# Mutating a helical minibinder against TerB

A glycine, the only amino acid without a side chain, leaves an opening on a helix of the target, one turn from a bulky tyrosine. The target is tellurite resistance protein TerB from Bacteroidota, possibly a single domain of it, and the binder is a two-helix protein of 63 residues. All structures and binding effects here are computed predictions, not experimental findings.

Target sequence: MTSFFEHQRSSFKRNYLRNLIVLASADGSLEAEEKALITRIGLRRGLKAWQIDELLQDTTKHDLFLPESVANRMNMLFDLMELVYANRQVNENEIIYIKGILVAFQLPLSVMDDLTKLFENGTPTSIQWRDFVDEICTSTVQSK

Starting binder: PSEESEESEEERAERARRSAAFKLSVAVAVIEVAARQASKKSPEELAELLREILEIIRAILSQ

The two are predicted to dock like this:
Amino acid sequence: MTSFFEHQRSSFKRNYLRNLIVLASADGSLEAEEKALITRIGLRRGLKAWQIDELLQDTTKHDLFLPESVANRMNMLFDLMELVYANRQVNENEIIYIKGILVAFQLPLSVMDDLTKLFENGTPTSIQWRDFVDEICTSTVQSK
Amino acid sequence: PSEESEESEEERAERARRSAAFKLSVAVAVIEVAARQASKKSPEELAELLREILEIIRAILSQ
Repeated sequence: MTSFFEHQRSSFKRNYLRNLIVLASADGSLEAEEKALITRIGLRRGLKAWQIDELLQDTTKHDLFLPESVANRMNMLFDLMELVYANRQVNENEIIYIKGILVAFQLPLSVMDDLTKLFENGTPTSIQWRDFVDEICTSTVQSK
Repeated sequence: PSEESEESEEERAERARRSAAFKLSVAVAVIEVAARQASKKSPEELAELLREILEIIRAILSQ
């Protein structure tokens, strides 16, 4: 196993989770529920517990990380929305960031309305999310 | 324990700077998309995109 490839995968996963952490902590400290969810997301995305703990304590500068693949961008969008709706009260700063991310993904801002409907009553099922992603990818690609 | 740890206050200040830098990086990414898409949109579509982008950037910078 080459350390170069292992380092690249670790950098991707760390930057991915940093996006979530910085967005969720925009108004201050993270609540326990948010930290727990970020931990579950980090494990789901292949980080080890000690790496997640290190990232949760890290306060260094982090620029918006944009995954290259569509699949990873949609995974990030799901994780961001799950995290935003983990609180009882949706934070305006978080919504603004998600809108910015939608634009960065070259998605219409009306997708925000669809996302809100999908998540407002709880985290969508894997089937609901897959169907949403298929709809968005079909709509966005003009000449499939 | 003495007063609140300087480390804790330093960490909060660093998080605030991180948040500000992140806001700027989102604004830059949004502008880069507009630039890449300018030639591919009708004037009316581009105007709509720019209005939406301006709203996002204004809101980000006002925080």

Each trial mutates the reference, the best design so far, which is initially the starting binder.

## Trial 1: R to Y at position 12, A to D at position 21

On the binder's first helix, R12 has no steady contact and A21 rests against target K61. As a result of these mutations, much predicted affinity is lost. No reliable pose emerges. Aspartate could pair with lysine, but its charge and poor helix propensity may outweigh that benefit.

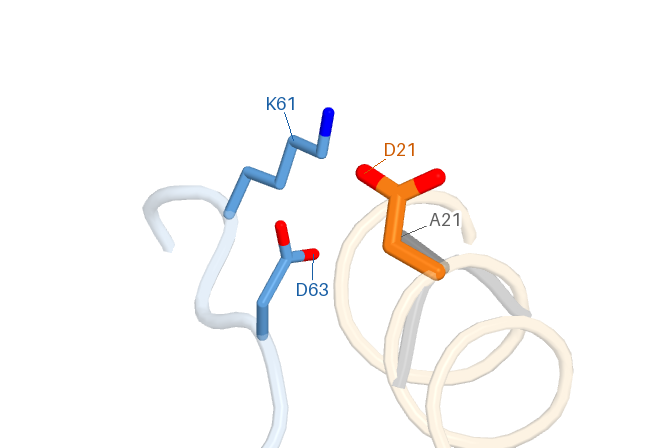
A to D at position 21, overlaid on the reference pose near target K61 and D63, with the old side chain gray, the new orange and target residues blue. Each close-up shows one of several predicted models, with close polar atoms joined by dashes; the discussion ignores those that don't recur across predictions.

## Trial 2: V to E at position 33, Q to Y at position 37

Binder V33 touches target V103, A104 and Q106, while binder Q37 hydrogen-bonds to that same glutamine. Predicted affinity declines from the reference. E33 keeps only target A104, and Y37 meets target Q106 without the hydrogen bond. Charge probably suits this largely nonpolar patch poorly.

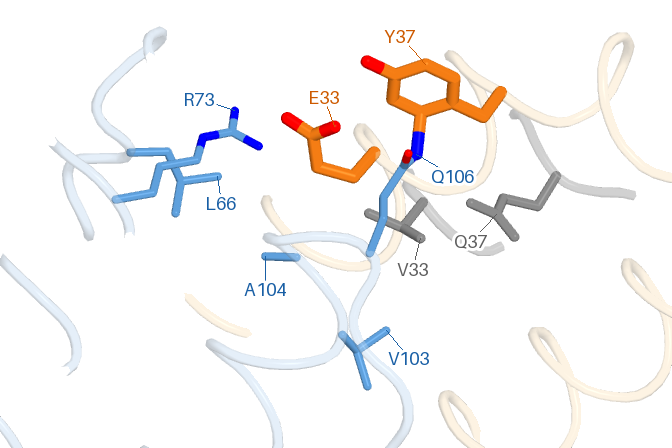
V to E at position 33 and Q to Y at position 37, near target V103, A104 and Q106.

## Trial 3: V to S at position 26, A to V at position 59

Binder V26 covers target L64, Y97 and G100, and A59, on the binder's second helix, touches target I96. The computed binding call is a large loss. The binder cannot be placed reliably, perhaps because small, polar serine leaves a hydrophobic surface uncovered.

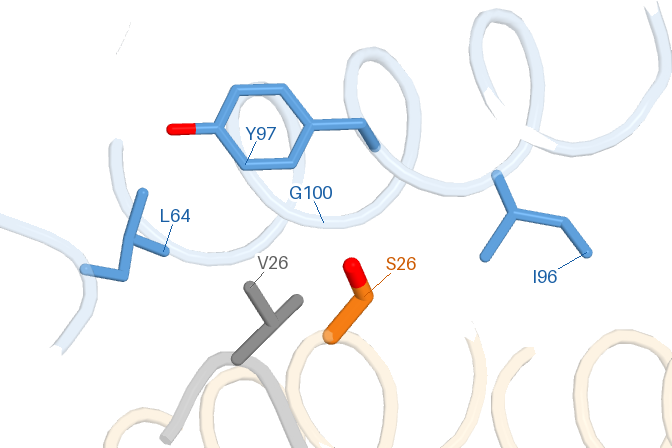
V to S at position 26, near target L64, Y97 and G100.

## Trial 4: S to A at position 25, A to S at position 29

Binder S25 touches target D63 and hydrogen-bonds to the target backbone at L64, while binder A29 grazes target L64, L66 and A104. The pair seems to diminish predicted affinity sharply. With no dependable pose, one can only infer that a hydroxyl leaves a bonding partner while another appears among nonpolar groups.

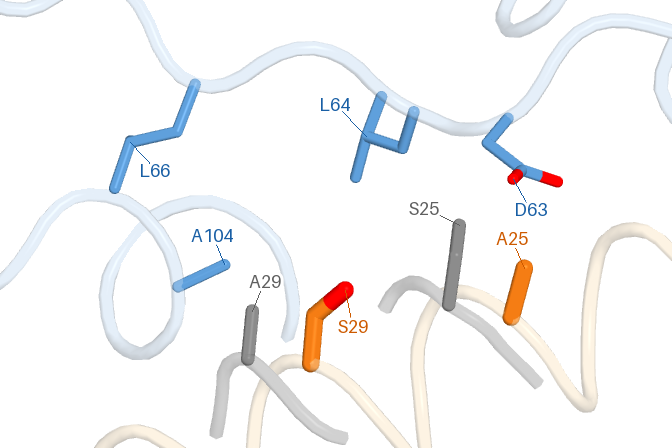
S to A at position 25 and A to S at position 29, near target D63, L64 and A104.

## Trial 5: F to Y at position 22, I to A at position 56

Binder F22 nestles among target V22, H62, D63, L64 and Y97, and binder I56 meets target K99, G100 and L109. With these mutations, modelled affinity falls steeply. The pose is uncertain; a buried hydroxyl or alanine's reduced packing could be responsible.

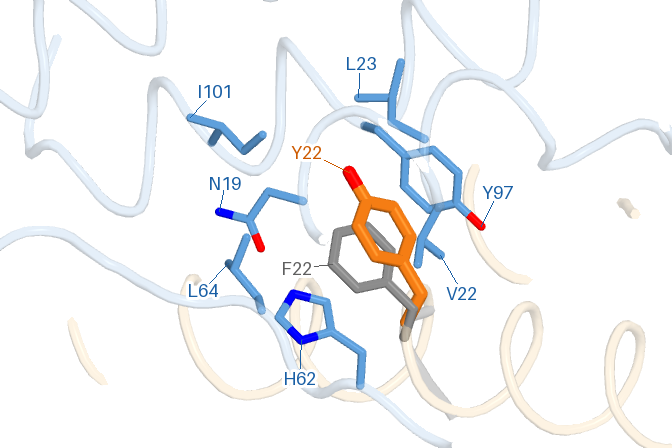
F to Y at position 22, overlaid on the reference pose near target V22, L64 and Y97.

## Trial 6: R to Q at position 18, K to E at position 23, I to R at position 60

Binder R18 touches target V22 and T59 through K61, and hydrogen-bonds to the target backbone at D58. Binder K23 and I60 touch target Y97 and I96, respectively. The affinity prediction is far below the reference. No convincing complex forms, and the three changes of charge cannot be disentangled.

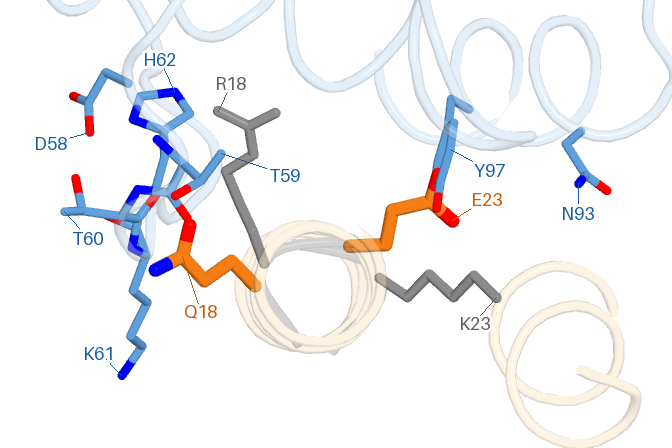
R to Q at position 18 and K to E at position 23, overlaid on the reference pose near target D58, T59 and Y97.

## Trial 7: A to P at position 21, I to K at position 56

Binder A21 leans on target K61, and binder I56 on target K99, G100 and L109. The predicted binding call is a heavy loss. The pose is unresolved. Proline may distort the first helix, and lysine may repel target K99.

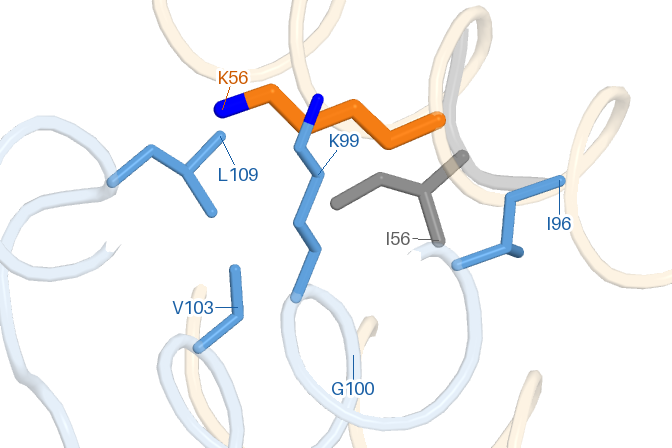
I to K at position 56, overlaid on the reference pose near target K99, G100 and L109.

## Trial 8: F to L at position 22, I to M at position 56

Binder F22 lies between target V22 and Y97, with binder I56 beside target G100. These mutations appear to weaken predicted binding greatly. No trustworthy pose remains although both replacements are hydrophobic, suggesting that shape matters at one or both positions.

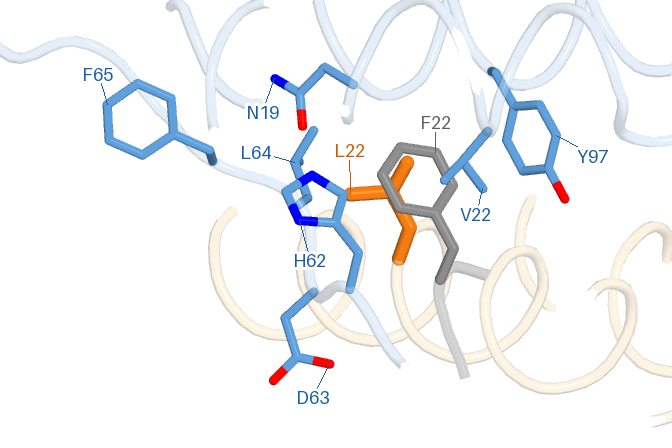
F to L at position 22, overlaid on the reference pose near target V22, L64 and Y97.

## Trial 9: P to S at position 1, S to Y at position 25, E to N at position 52

Binder P1 has no steady partner, S25 bonds to the target backbone at L64, and E52 touches target L109. As a result of the three mutations, predicted affinity is gained, and this design becomes the reference.

The pose shifts. Y25 reaches target V22 and hydrogen-bonds to the target backbone at H62, while N52 meets target V103 and S1 stays free. Binder F22 gains target A26 and N93, and binder E14 and R15 stop packing against target T59. Tyrosine plausibly helps by combining a broad ring with hydrogen bonding, though its contribution is not isolated.

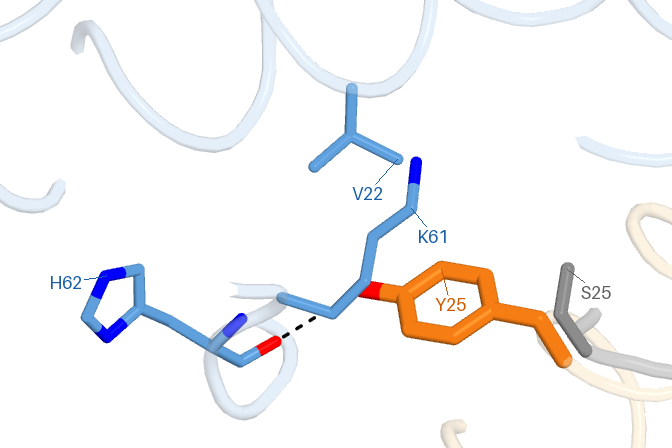
S to Y at position 25, with the old binder overlaid on the new pose, near target V22, K61 and H62.

## Trial 10: S to V at position 19, Q to N at position 37

Binder S19 now hydrogen-bonds to target N93, and binder Q37 brushes target L66. Computed affinity improves over the reference, so both mutations are kept. V19 rests on target D27, and N37 skims target Q106. Binder R18 gains target G28, binder Y25 adds packing with target L64, and binder E55 forms a salt bridge with target K99. These additions may outweigh the lost hydrogen bond.

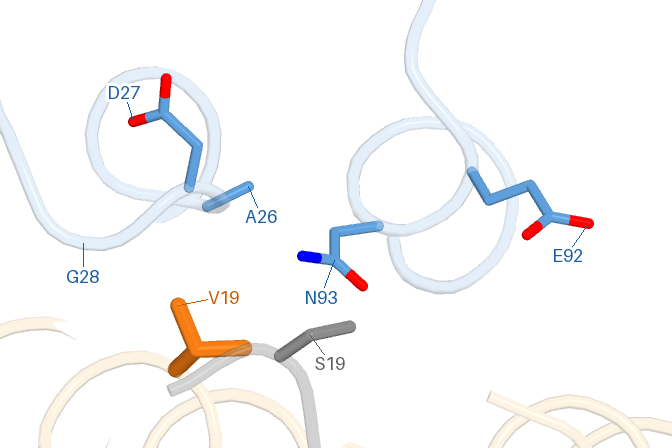
S to V at position 19, near target D27, G28 and N93.

## Trial 11: E to L at position 55, I to H at position 60

Binder E55 pairs with target K99 and touches target L109, while binder I60 covers target I96. The modelled binding call is a large loss. No reliable placement is found. Leucine cannot form the salt bridge, and polar histidine may be a poor partner for isoleucine.

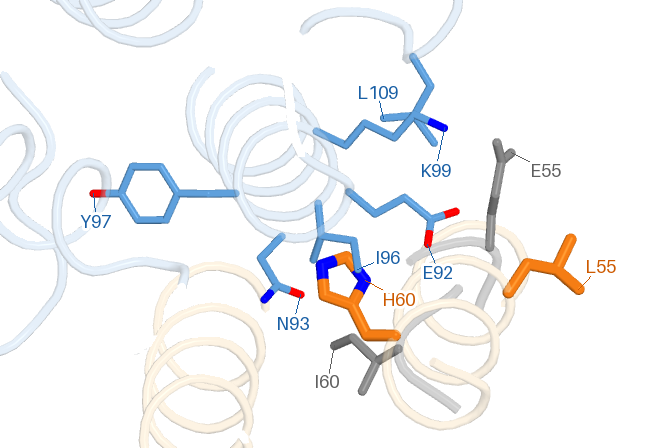
E to L at position 55 and I to H at position 60, overlaid on the reference pose near target I96, K99 and L109.

## Trial 12: Y to I at position 25, V to P at position 33

Binder Y25 contacts target V22, D63 and L64, bonding to the backbone of the last, and binder V33 touches target A104. The pair seems to reduce predicted affinity severely. I25 retains only target V22, and P33 merely grazes target L66 and A104. Lost packing, the missing hydrogen bond and proline's strain on the helix could all contribute.

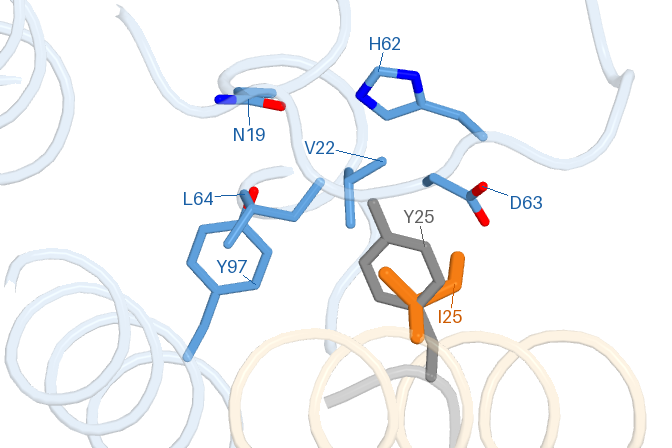
Y to I at position 25, near target V22, D63 and L64.

## Trial 13: K to L at position 41, I to V at position 56

K41, in the binder's connecting loop, hydrogen-bonds to target Q106, and binder I56 touches target K99 and V103. With these mutations, predicted affinity rises, and both enter the reference. L41 hardly reaches target Q106, V56 keeps only target K99, and binder E55 loses its salt bridge. The contacts do not explain the gain.

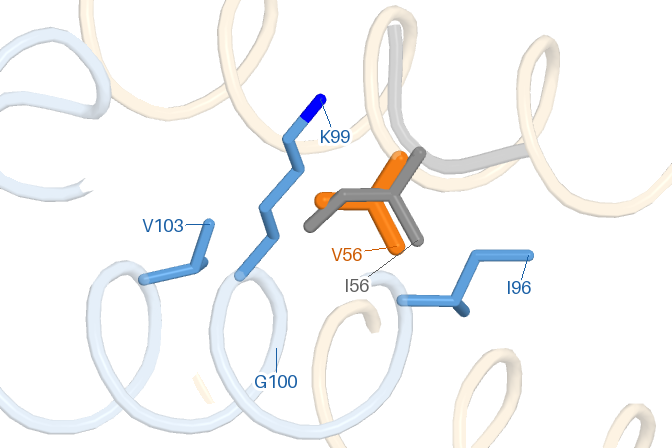
I to V at position 56, near target K99, G100 and V103.

## Trial 14: E to S at position 4, N to I at position 52

Binder E4 has no steady contact, while binder N52 now lies against target L109. Computed affinity drops far below the reference. There is no dependable pose to show why, but a hydrophobic neighbor apparently does not guarantee that isoleucine fits.

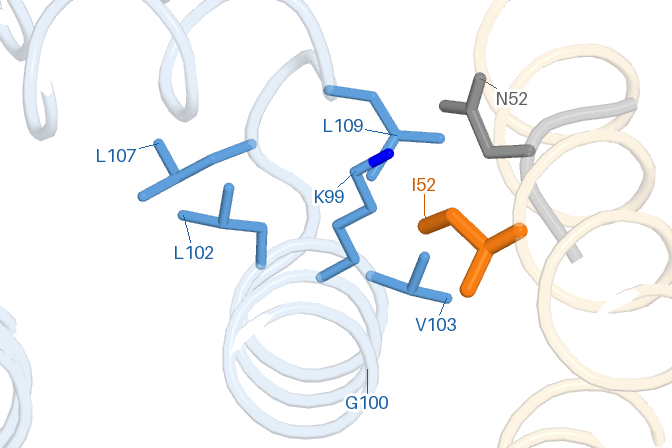
N to I at position 52, overlaid on the reference pose near target V103, L107 and L109.

## Trial 15: E to D at position 4, S to E at position 5

E4 and S5, in the binder's N-terminal loop, make no lasting target contact. The predicted binding call is essentially no change, and the reference stands. The replacements also lack partners, which probably explains the indifference.

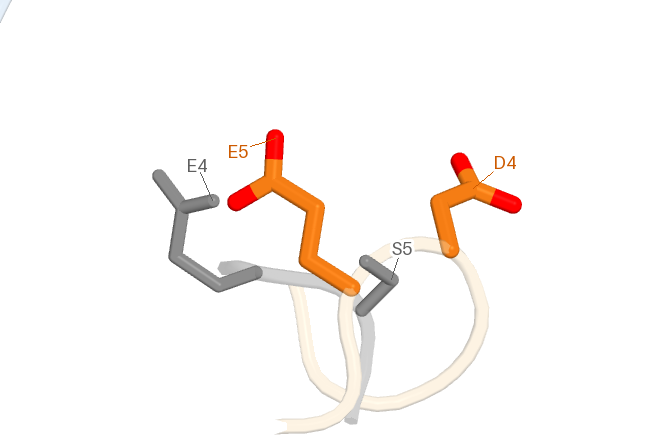
E to D at position 4 and S to E at position 5, with the old binder overlaid on the new pose and no target residue nearby.

## Trial 16: K to R at position 23, I to L at position 57

Binder K23 brushes target N93, and binder I57 has no steady target contact. The pair seems to leave predicted affinity about intact, and neither mutation is kept. R23 hydrogen-bonds to target N93, and binder V26 gains target I96. The new bond may only repay the cost of displacing water.

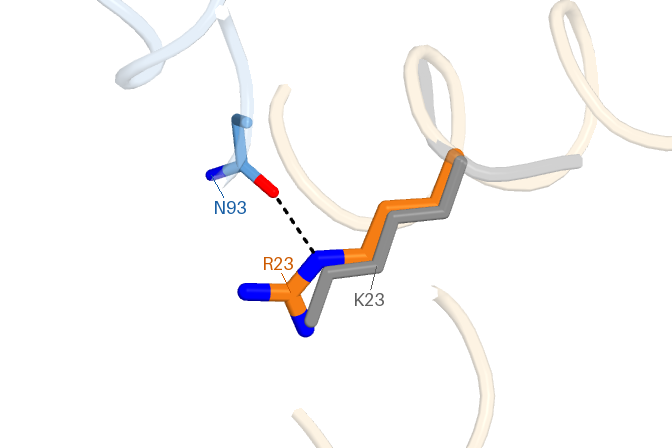
K to R at position 23, near target N93.

## The final design and what TerB wants

The best design comes from trial 13 and is predicted to bind far better than the start, with a confidently modelled interface. Its new residues are S1, V19, Y25, N37, L41, N52 and V56.

Final binder: SSEESEESEEERAERARRVAAFKLYVAVAVIEVAARNASKLSPEELAELLRNILEVIRAILSQ

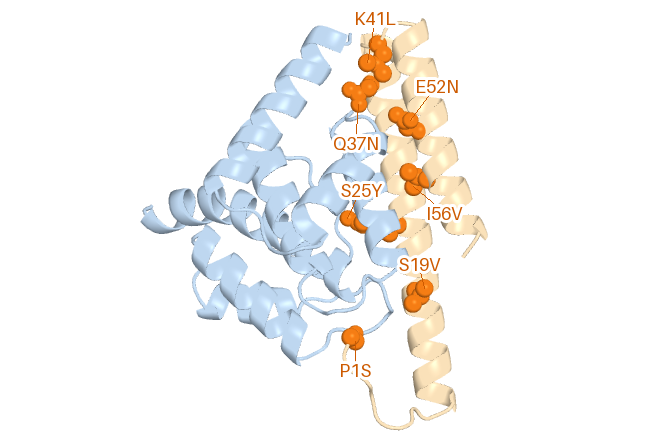
The final complex, with the target pale blue, the binder pale orange and side chains that differ from the start as orange spheres.

The predictions favor two aromatic residues on the binder's first helix. F22 spans target V22, A26, N93 and Y97, while Y25 combines packing with hydrogen bonds to the target backbone at H62 and L64. Compact nonpolar residues at binder positions 26, 29, 30 and 33 cover target L64, Y97, G100, V103 and A104. Binder R15, R18 and V19 engage the target loop at D27 and G28.

On the second helix, the favored design places N52 and E55 against target L109, a small branched V56 against target K99, and nonpolar A59 and I60 against target I96. Binder Q63 adds a hydrogen bond to target E92.

The predictions discourage prolines in the first helix, polar or charged replacements at nonpolar contacts, and loss of hydrogen bonding at binder position 25. Even conservative changes to binder F22 call for caution. Because every trial combines mutations, these preferences for individual positions remain inferences.